# Exploring a nanobody interface with an acyl carrier protein

The target is an acyl carrier protein from Fundidesulfovibrio.

Target sequence: MSQKNMDDLTAFIGQTLRSGTLGPDAGMGRTRGWDSLAHVNLILALETWAGVPVPPELMGELTTVEALASWLRAQGVLAQ

Starting nanobody, numbered sequentially along its chain: QVQLVETGGGLVQPGGSLKLSCAASGSNFRIIFSGWYRQAPGKQRELVATMFGEIPGISEDSVKGRFTISRDNAKNTVYLQMNSLKPEDTAVYYCNALILGGGRSLYWGQGTQVTVSS

This is the structural model for those sequences.
């Protein structure tokens, strides 16, 4: 099916975290409701949403919207 | 079915140490995220420390320098080393873990009591 875009990603993250609109610096420990536990739950939901597993060693590194976007682009999930 | 069991809680004097263990039952499982949390009477559960994969653990500021999360993959066990304990550390301590081989599900233990008092 069609690739996802940044609007799709930010909407997904906001819905999953129940955080509302995400700021430009959105990330774990920066965004209301985005603590370590919320982050694990977000990654698990993201794997379903994106259709690809997140390598365990990256879960503690993909902690911002931009990091997730860059990784998803590399996976071919997010449009360039 | 994976179960997490916390052990190592108890009564300890101020300034003392305890080492909590969180063991995952079963075989062929790998812990890929783990965390320690605590809940004092009348308070909300709060994060104490977390560890993602093989990345060194991160402790919350209120316990930084005193509490260290670690794990032993061969034993499927996560630890919380607690040093310089204070009465305000009194709480039920819970672990959780994300376990590969267990359906990528987040599991919670039932908790172990830590009481710091003279």
């Amino acid at each position: 099916m069609s690739q996802k875009n940044m609007d799709d990603l930010t909407a997904f993250i906001g819905q999953t975290l129940r955080s509302g609109t995400l700021g430009p610096d959105a990330g774990m420990g920066r965004t209301r409701g985005w603590d370590s536990l919320a982050h694990v739950n977000l990654i698990l939901a993201l794997e379903t949403w994106a259709g690809v597993p997140v390598p365990p060693e990256l879960m503690g590194e993909l902690t911002t919207v931009e990091a997730l976007a860059s990784w998803l682009r590399a996976q071919g999930v997010l449009a360039q | 079915q994976v179960q997490l069991v916390e052990t190592g809680g108890g009564l300890v004097q101020p300034g003392g140490s305890l080492k909590l263990s969180c063991a995952a039952s079963g075989s062929n499982f790998r812990i890929i995220f783990s965390g320690w949390y605590r809940q004092a009477p009348g308070k909300q559960r709060e994060l104490v420390a977390t560890m993602f994969g093989e990345i060194p653990g991160i402790s919350e500021d209120s316990v930084k320098g005193r509490f260290t999360i670690s794990r032993d993959n061969a034993k499927n066990t996560v630890y919380l080393q607690m040093n310089s304990l204070k009465p305000e550390d009194t709480a039920v301590y819970y672990c959780n873990a994300l376990i590969l081989g267990g359906g990528r599900s987040l599991y919670w233990g039932q908790g172990t009591q830590v009481t710091v008092s003279s």

All structures and binding changes here are computed, not measured, and reflect how a prediction model rates each variant's interface.

## The loops facing target S36 and P56

Trial 1: What does F52→L + L100→Y + R104→Y do to the starting binder?

Result: The modelled interface improves greatly, and this variant becomes the current lead. In CDR3, R104 forms a salt bridge with target E47 and a hydrogen bond to the backbone of target V54. Y104 gives up the charge but keeps a bond to that backbone, and lays its ring against target L44, E47, P56 and M59. Y100 reaches target P56, whereas L100 has no lasting partner.

In CDR2, the smaller L52 keeps target M28 and trades H39, V40, M59 and G60 for S36. Aromatic rings plausibly suit the largely nonpolar surface around target P56, but no single edit can take the credit.

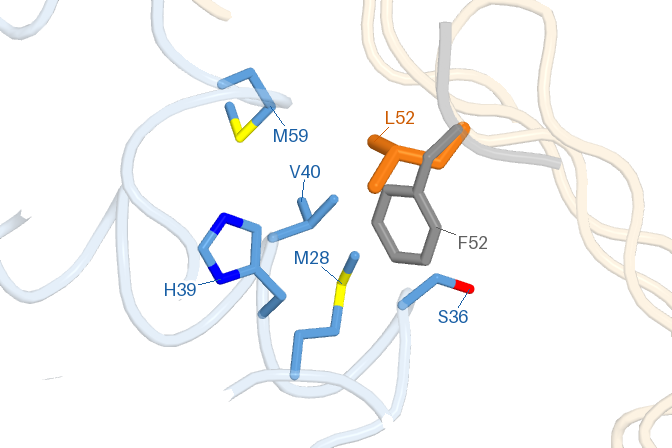
F52→L near target M28, S36, H39, V40 and M59, with the old binder overlaid on the new pose (old side chain gray, new orange, target blue). Each close-up shows one of several predicted models, with close polar atoms joined by dashes; some don't hold up in repeat predictions, and the text doesn't count them.

Trial 2: How does R30→P + I32→T + F33→L in CDR1 fare?

Result: It ranks far lower and is dropped. In the current lead, R30 touches target P56, I32 meets target P56 and M59, and F33 covers target S36, L37 and V40. The variant cannot be placed reliably, so its contacts are unknown. Proline may constrain the loop, and the other edits remove nonpolar surface.

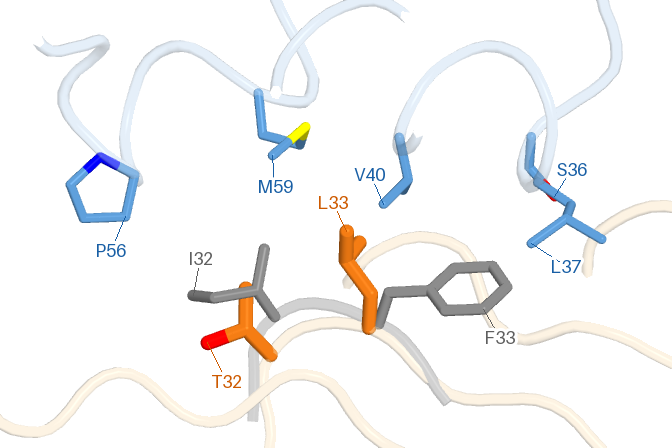
F33→L and I32→T, overlaid on the earlier pose, beside target S36, L37, V40, P56 and M59.

Trial 3: What follows from G57→E + S105→R?

Result: The predicted effect is positive, and both edits join the current lead. Binder G57 has no regular partner, while the new glutamate hydrogen bonds to both the backbone and side chain of target S36. Binder T50 loses its own bond to that serine. The new bonds appear to outweigh the cost of sitting near another negative charge, target D35. Position 105 makes no consistent contact before or after, although an indirect contribution remains possible.

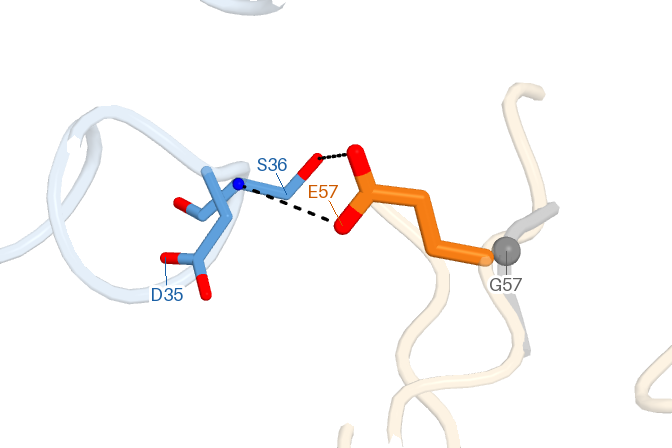
G57→E with target D35 and S36.

Trial 4: Where does L52→F + E57→D + R105→G rank?

Result: Far lower, so the current lead stands. F52 adds target H39 and V40 to the contacts leucine makes, but D57 loses the hydrogen bonds to target S36. Aspartate carries glutamate's charge on a chain one carbon shorter, so it may simply fail to reach. Binder position 105 still has no regular partner.

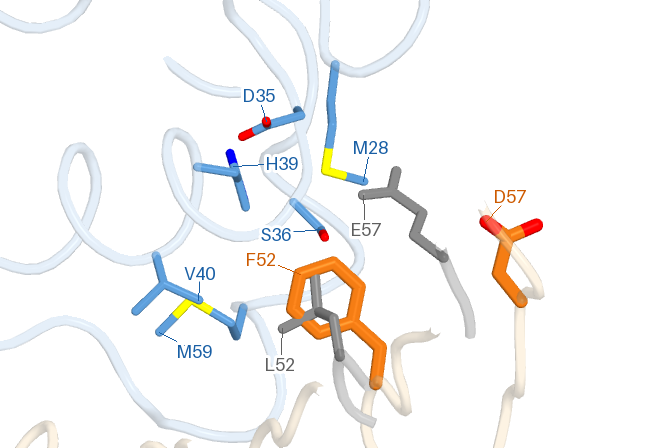
L52→F and E57→D among target M28, D35, S36, H39, V40 and M59.

## The nonpolar surfaces around target V40, L44 and M59

Trial 5: What happens with L52→I + Y104→W?

Result: The modelled interface deteriorates sharply, and neither edit is kept. In the current lead, Y104 hydrogen bonds to the backbone of target V54 and P55. W104 still covers target L44, P56 and M59 but bonds to E47 instead, and binder L98 loses target L44. I52 adds target H39 and M59. An aromatic ring alone may not replace tyrosine's hydroxyl, though the isoleucine could also be responsible.

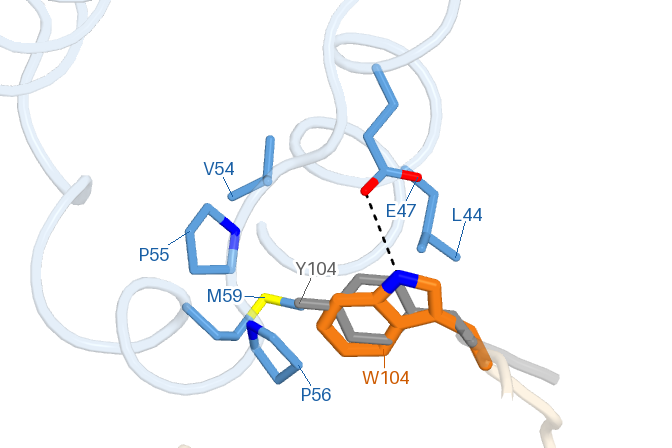
Y104→W beside target L44, E47, V54, P55, P56 and M59.

Trial 6: How does R30→T + L52→F compare?

Result: It ranks lower, leaving the current lead in place. T30 loses the salt bridge that R30 now makes with target E57. F52 spreads onto target H39, V40, M59 and G60, while the binder's own E57 loses its hydrogen bonds to target S36. The larger ring may shift CDR2 enough to disturb them.

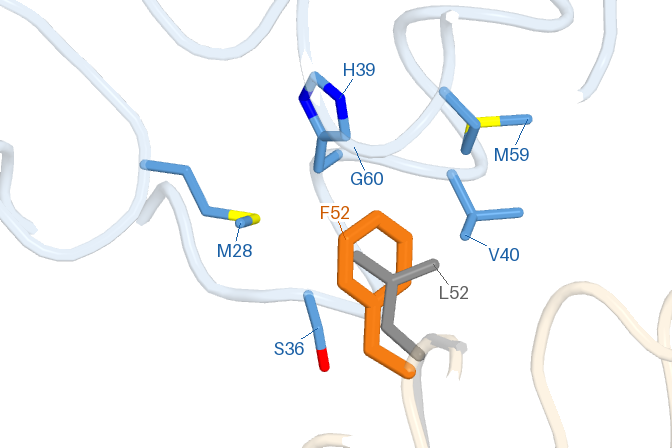
L52→F against target M28, S36, H39, V40, M59 and G60.

Trial 7: What is the effect of F33→L + Y100→I?

Result: The predicted effect is strongly negative, and the pair is set aside. L33 retains target L37 and V40 but loses S36, while I100, like the tyrosine, touches target P56. Elsewhere, binder I32, L98 and Y104 lose target P56, L44 and E47, respectively. Replacing both rings with smaller side chains seems to change how the neighbouring residues sit.

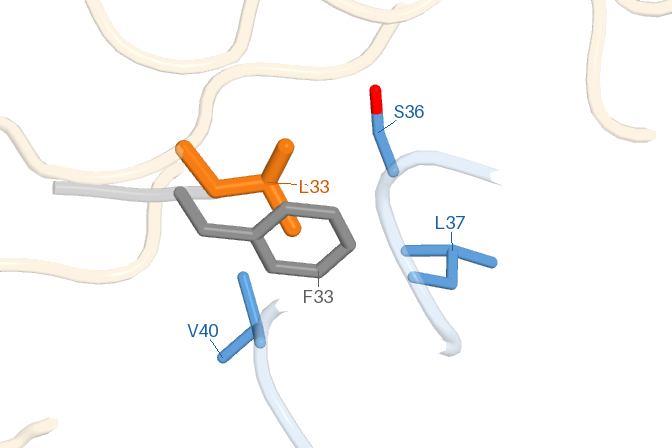
F33→L next to target S36, L37 and V40.

Trial 8: What comes of E57→G + Y100→N + Y104→E?

Result: The variant ranks far below the current lead, which stays. Its placement is uncertain, but the edits remove the side chain that bonds to target S36 and both rings on target P56. A glutamate at 104 could also be repelled by target E47.

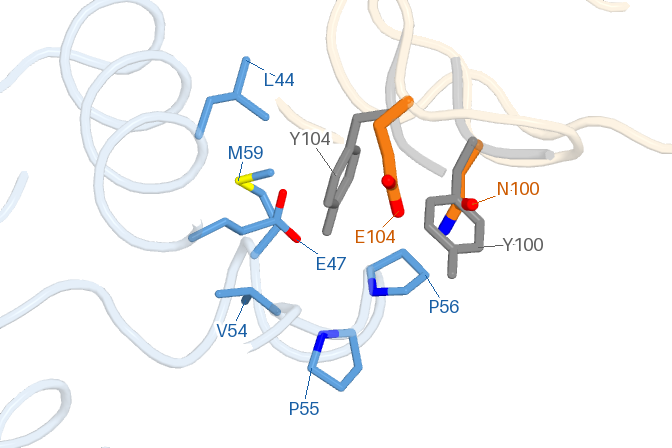
Y104→E and Y100→N, overlaid on the earlier pose, near target L44, E47, P56 and M59.

Trial 9: How does the interface respond to F33→Y + E57→S + Y104→S?

Result: It deteriorates greatly in the model, and nothing is carried forward. No dependable arrangement emerges. Serine is probably too short to reproduce either glutamate's bonds to target S36 or tyrosine's cover of target L44 and M59. The effect of the added hydroxyl at binder position 33 cannot be separated out.

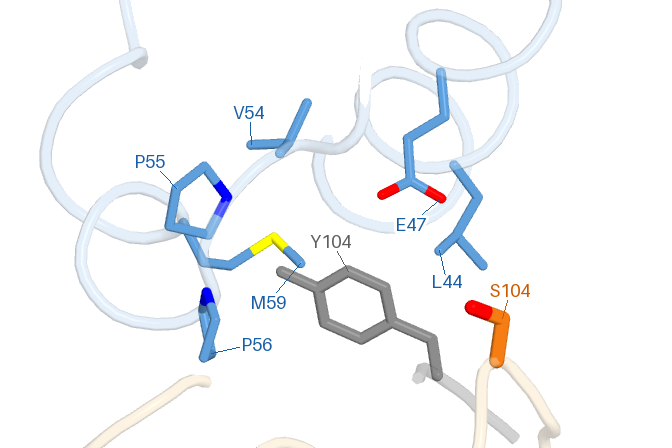
Y104→S, superimposed on the earlier pose, with target L44, E47, V54, P55, P56 and M59.

Trial 10: What does L52→W + E57→G do?

Result: It ranks much lower and is discarded. W52 leaves leucine's partners, target M28 and S36, for H39, V40, M59 and G60. G57 loses the bonds to target S36, and binder F33 loses target L37. These contacts resemble those of the starting design, suggesting a drift back toward its fit.

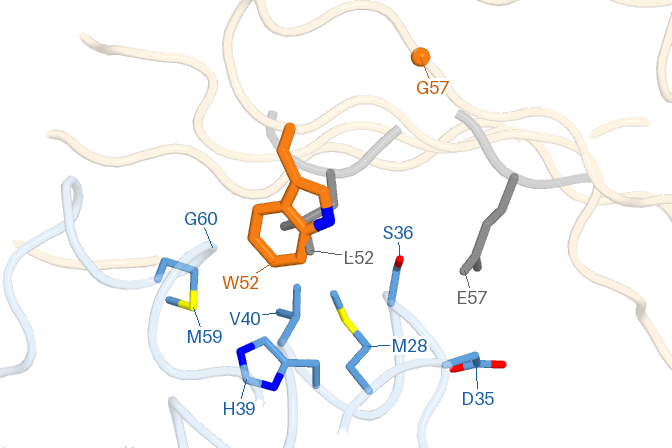
L52→W and E57→G among target M28, D35, S36, H39, V40, M59 and G60.

Trial 11: Where does R30→L + Y104→L land?

Result: Far lower, and the current lead is unchanged. L30 cannot form the salt bridge with target E57. L104 only grazes target L44 and M59, without tyrosine's backbone hydrogen bonds, and binder L98 also loses target L44. Being nonpolar is apparently not enough at 104, where reach and shape may matter too.

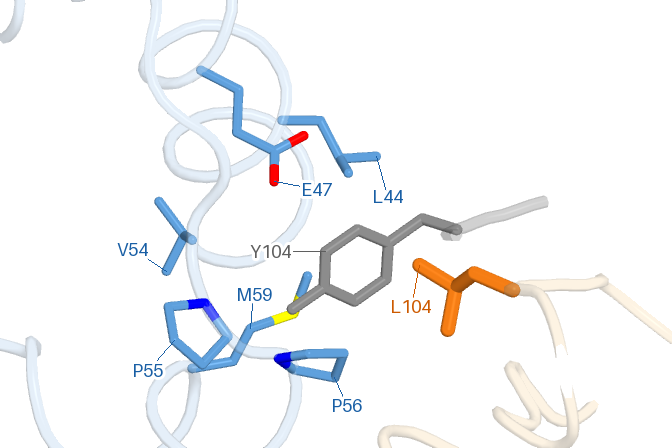
Y104→L near target L44, E47, V54, P55, P56 and M59.

Trial 12: What about F33→W + Y104→V?

Result: The predicted effect is large and negative, so both edits are dropped. W33 keeps phenylalanine's partners and adds a hydrogen bond to target S36. The short V104 retains only target L44, which binder L98 again loses. The shrunken CDR3 contact is the likelier cause, but tryptophan at 33 is not tested alone.

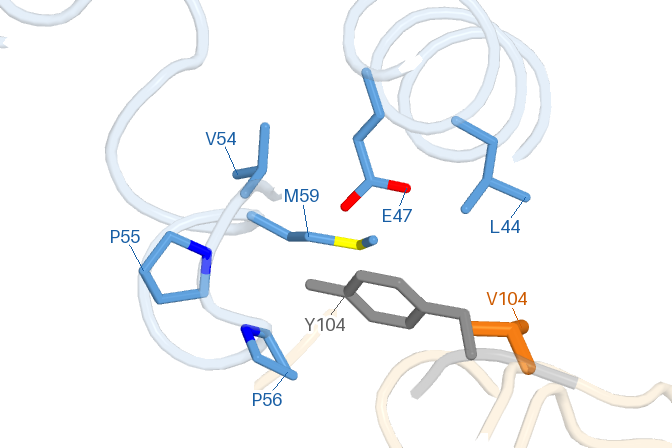
Y104→V beside target L44, E47, V54, P55, P56 and M59.

## The CDR1 edge beside target E57

Trial 13: How does R30→D + I32→T fare?

Result: The ranking is essentially unchanged, and the current lead is retained. D30 loses the salt bridge with target E57, and T32 keeps target M59 while losing P56. Since even a charge reversal is tolerated, that bridge looks dispensable. This also points to P30 or L33, more than T32, as the trouble in trial 2.

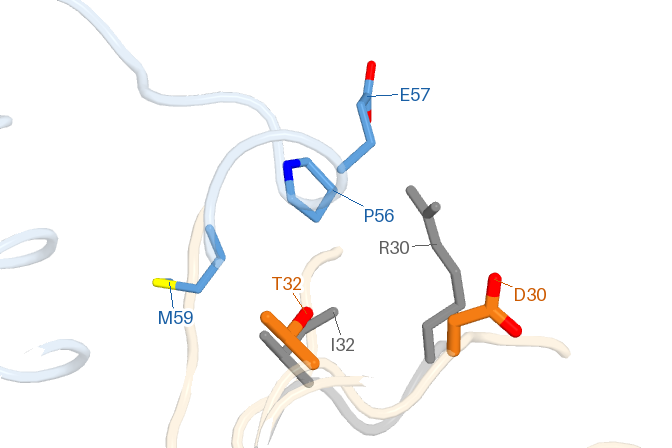
I32→T and R30→D with target P56, E57 and M59.

Trial 14: What happens with R30→N + L52→F + Y100→R?

Result: The modelled interface deteriorates steeply, and the variant is dropped. Its position is too uncertain for contacts to be assigned. Given trial 13, losing R30's salt bridge is an unlikely explanation. A bulkier residue by target M28 and S36, or a charge replacing the ring on target P56, is more plausible.

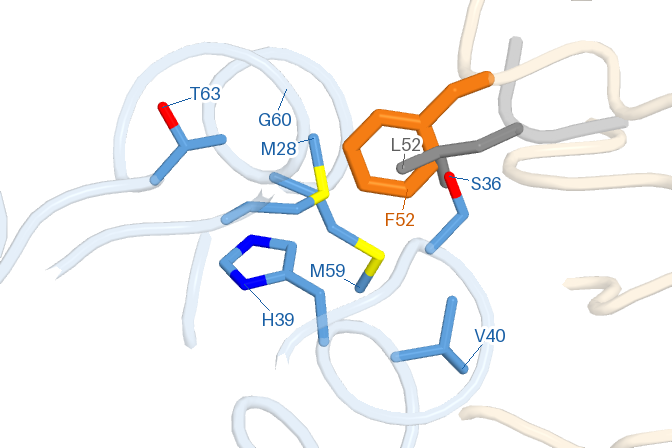
L52→F amid target M28, S36, H39, V40, M59, G60 and T63.

## Across the face from target S36 to P56

Trial 15: What follows from T50→R + Y100→Q + Y104→Q?

Result: The design ranks far lower and is not kept. The model finds no convincing placement. T50 only brushes target S36, so a long arginine might crowd that spot. Flexible, polar glutamines probably cover target P56 less well than the tyrosine rings do.

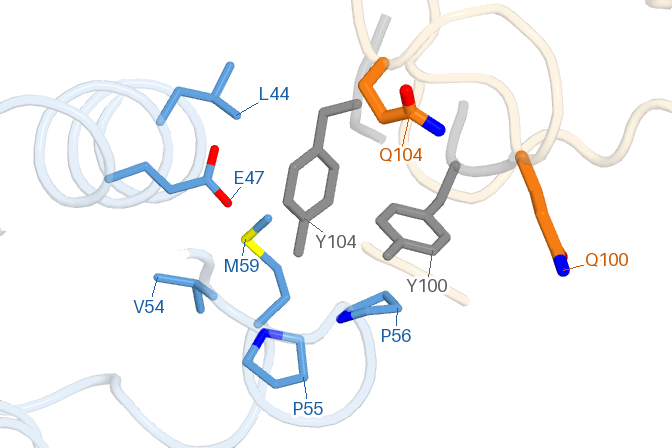
Y104→Q and Y100→Q, overlaid on the earlier pose, near target L44, E47, P56 and M59.

Trial 16: How does I32→F + T50→I + L52→G compare?

Result: The predicted effect is strongly negative, and the current lead holds. With no trustworthy geometry, the cause stays open. Glycine removes the side chain resting on target M28 and S36, I50 removes a hydroxyl near that serine, and F32 may be too large for isoleucine's place by target P56 and M59.

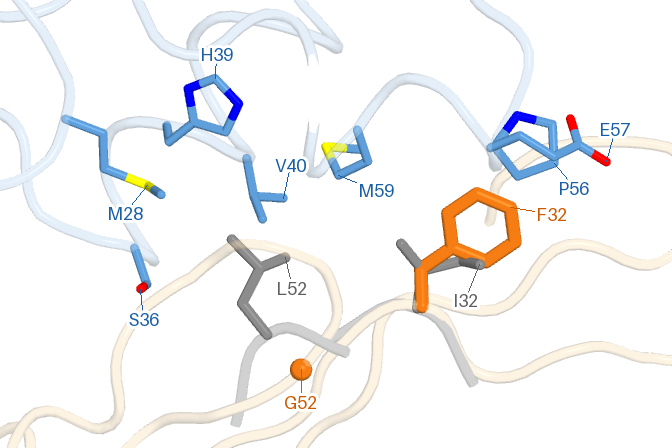
I32→F and L52→G, superimposed on the earlier pose, with target residues including M28, S36, P56 and M59.

Trial 17: What does F33→I + L98→Y + Y100→L do?

Result: It ranks much lower and is set aside. The new contacts cannot be read with confidence. The rings on target V40 and P56 are replaced by smaller groups, while Y98 may overfill the space where leucine meets target L44.

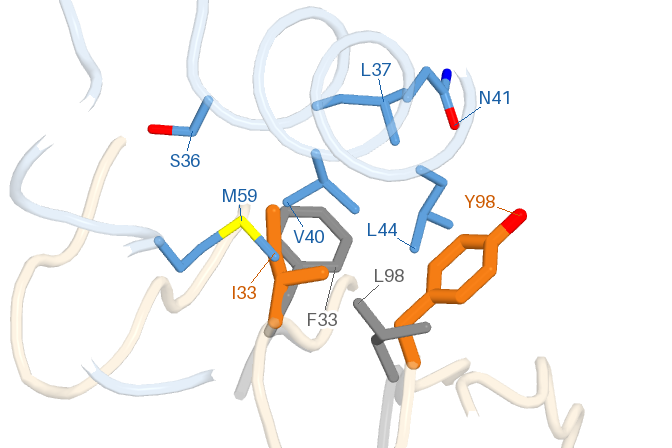
L98→Y and F33→I, overlaid on the earlier pose, beside target S36, L37, V40, N41, L44 and M59.

Trial 18: What is the effect of R30→H + L52→I + Y104→P?

Result: The modelled interface deteriorates greatly, and the edits are rejected. How the variant would sit is unresolved. Proline lacks tyrosine's reach to the backbone of target V54 and P55 and may bend CDR3. The changes facing target E57 and M28 could contribute as well.

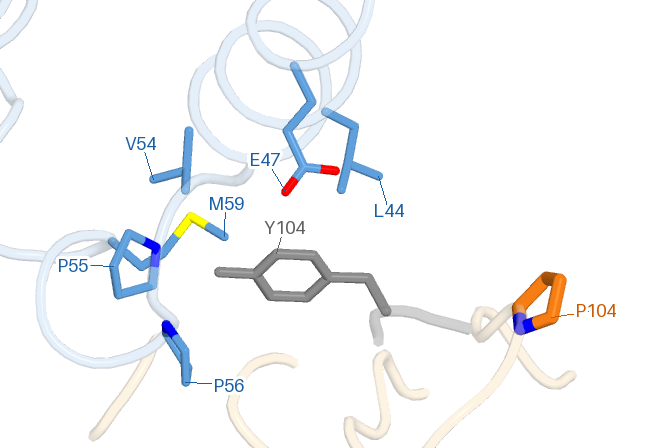
Y104→P, superimposed on the earlier pose, near target L44, E47, V54, P55, P56 and M59.

## The interface as a whole

The best design comes from trial 3 and carries F52→L + G57→E + L100→Y + R104→Y + S105→R. It ranks far higher than the start, and its interface is predicted with moderate confidence.

Final sequence: QVQLVETGGGLVQPGGSLKLSCAASGSNFRIIFSGWYRQAPGKQRELVATMLGEIPEISEDSVKGRFTISRDNAKNTVYLQMNSLKPEDTAVYYCNALIYGGGYRLYWGQGTQVTVSS

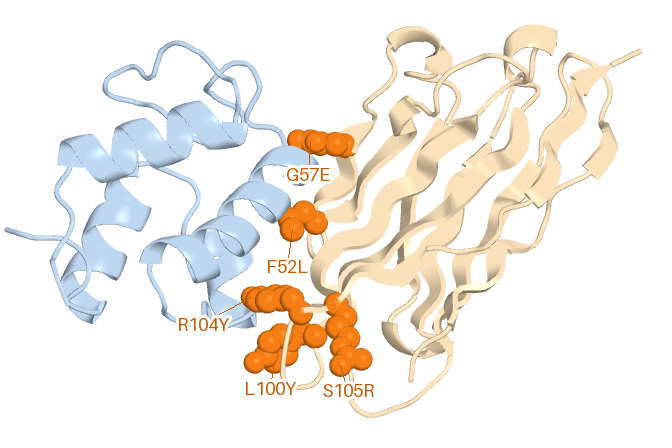
The final complex, with the target pale blue, the binder pale orange and side chains that differ from the start as orange spheres.

Because the edits come in groups, each position's preference is an inference. The predictions most consistently favor tyrosine at binder position 104, combining a ring over target L44, P56 and M59 with hydrogen bonds to the backbone of target V54 and P55. Around it, they favor Y100 on target P56, L98 on target L44, and F33 across target S36, L37 and V40.

In CDR2, the predictions favor a glutamate at 57, long enough to bond with target S36, and a leucine at 52 against target M28 and S36. Binder positions 30 and 32 look more forgiving, accepting aspartate and threonine together, and R105 has no evident direct role.

The changes to avoid, on these predictions, are replacing either CDR3 contact tyrosine, shortening binder E57, removing the ring at 33 and putting a ring at 52. Variants with an aromatic residue at 52 can touch more of the target there and still rank lower, so this surface appears to favor nonpolar contacts that leave its hydrogen bonds intact.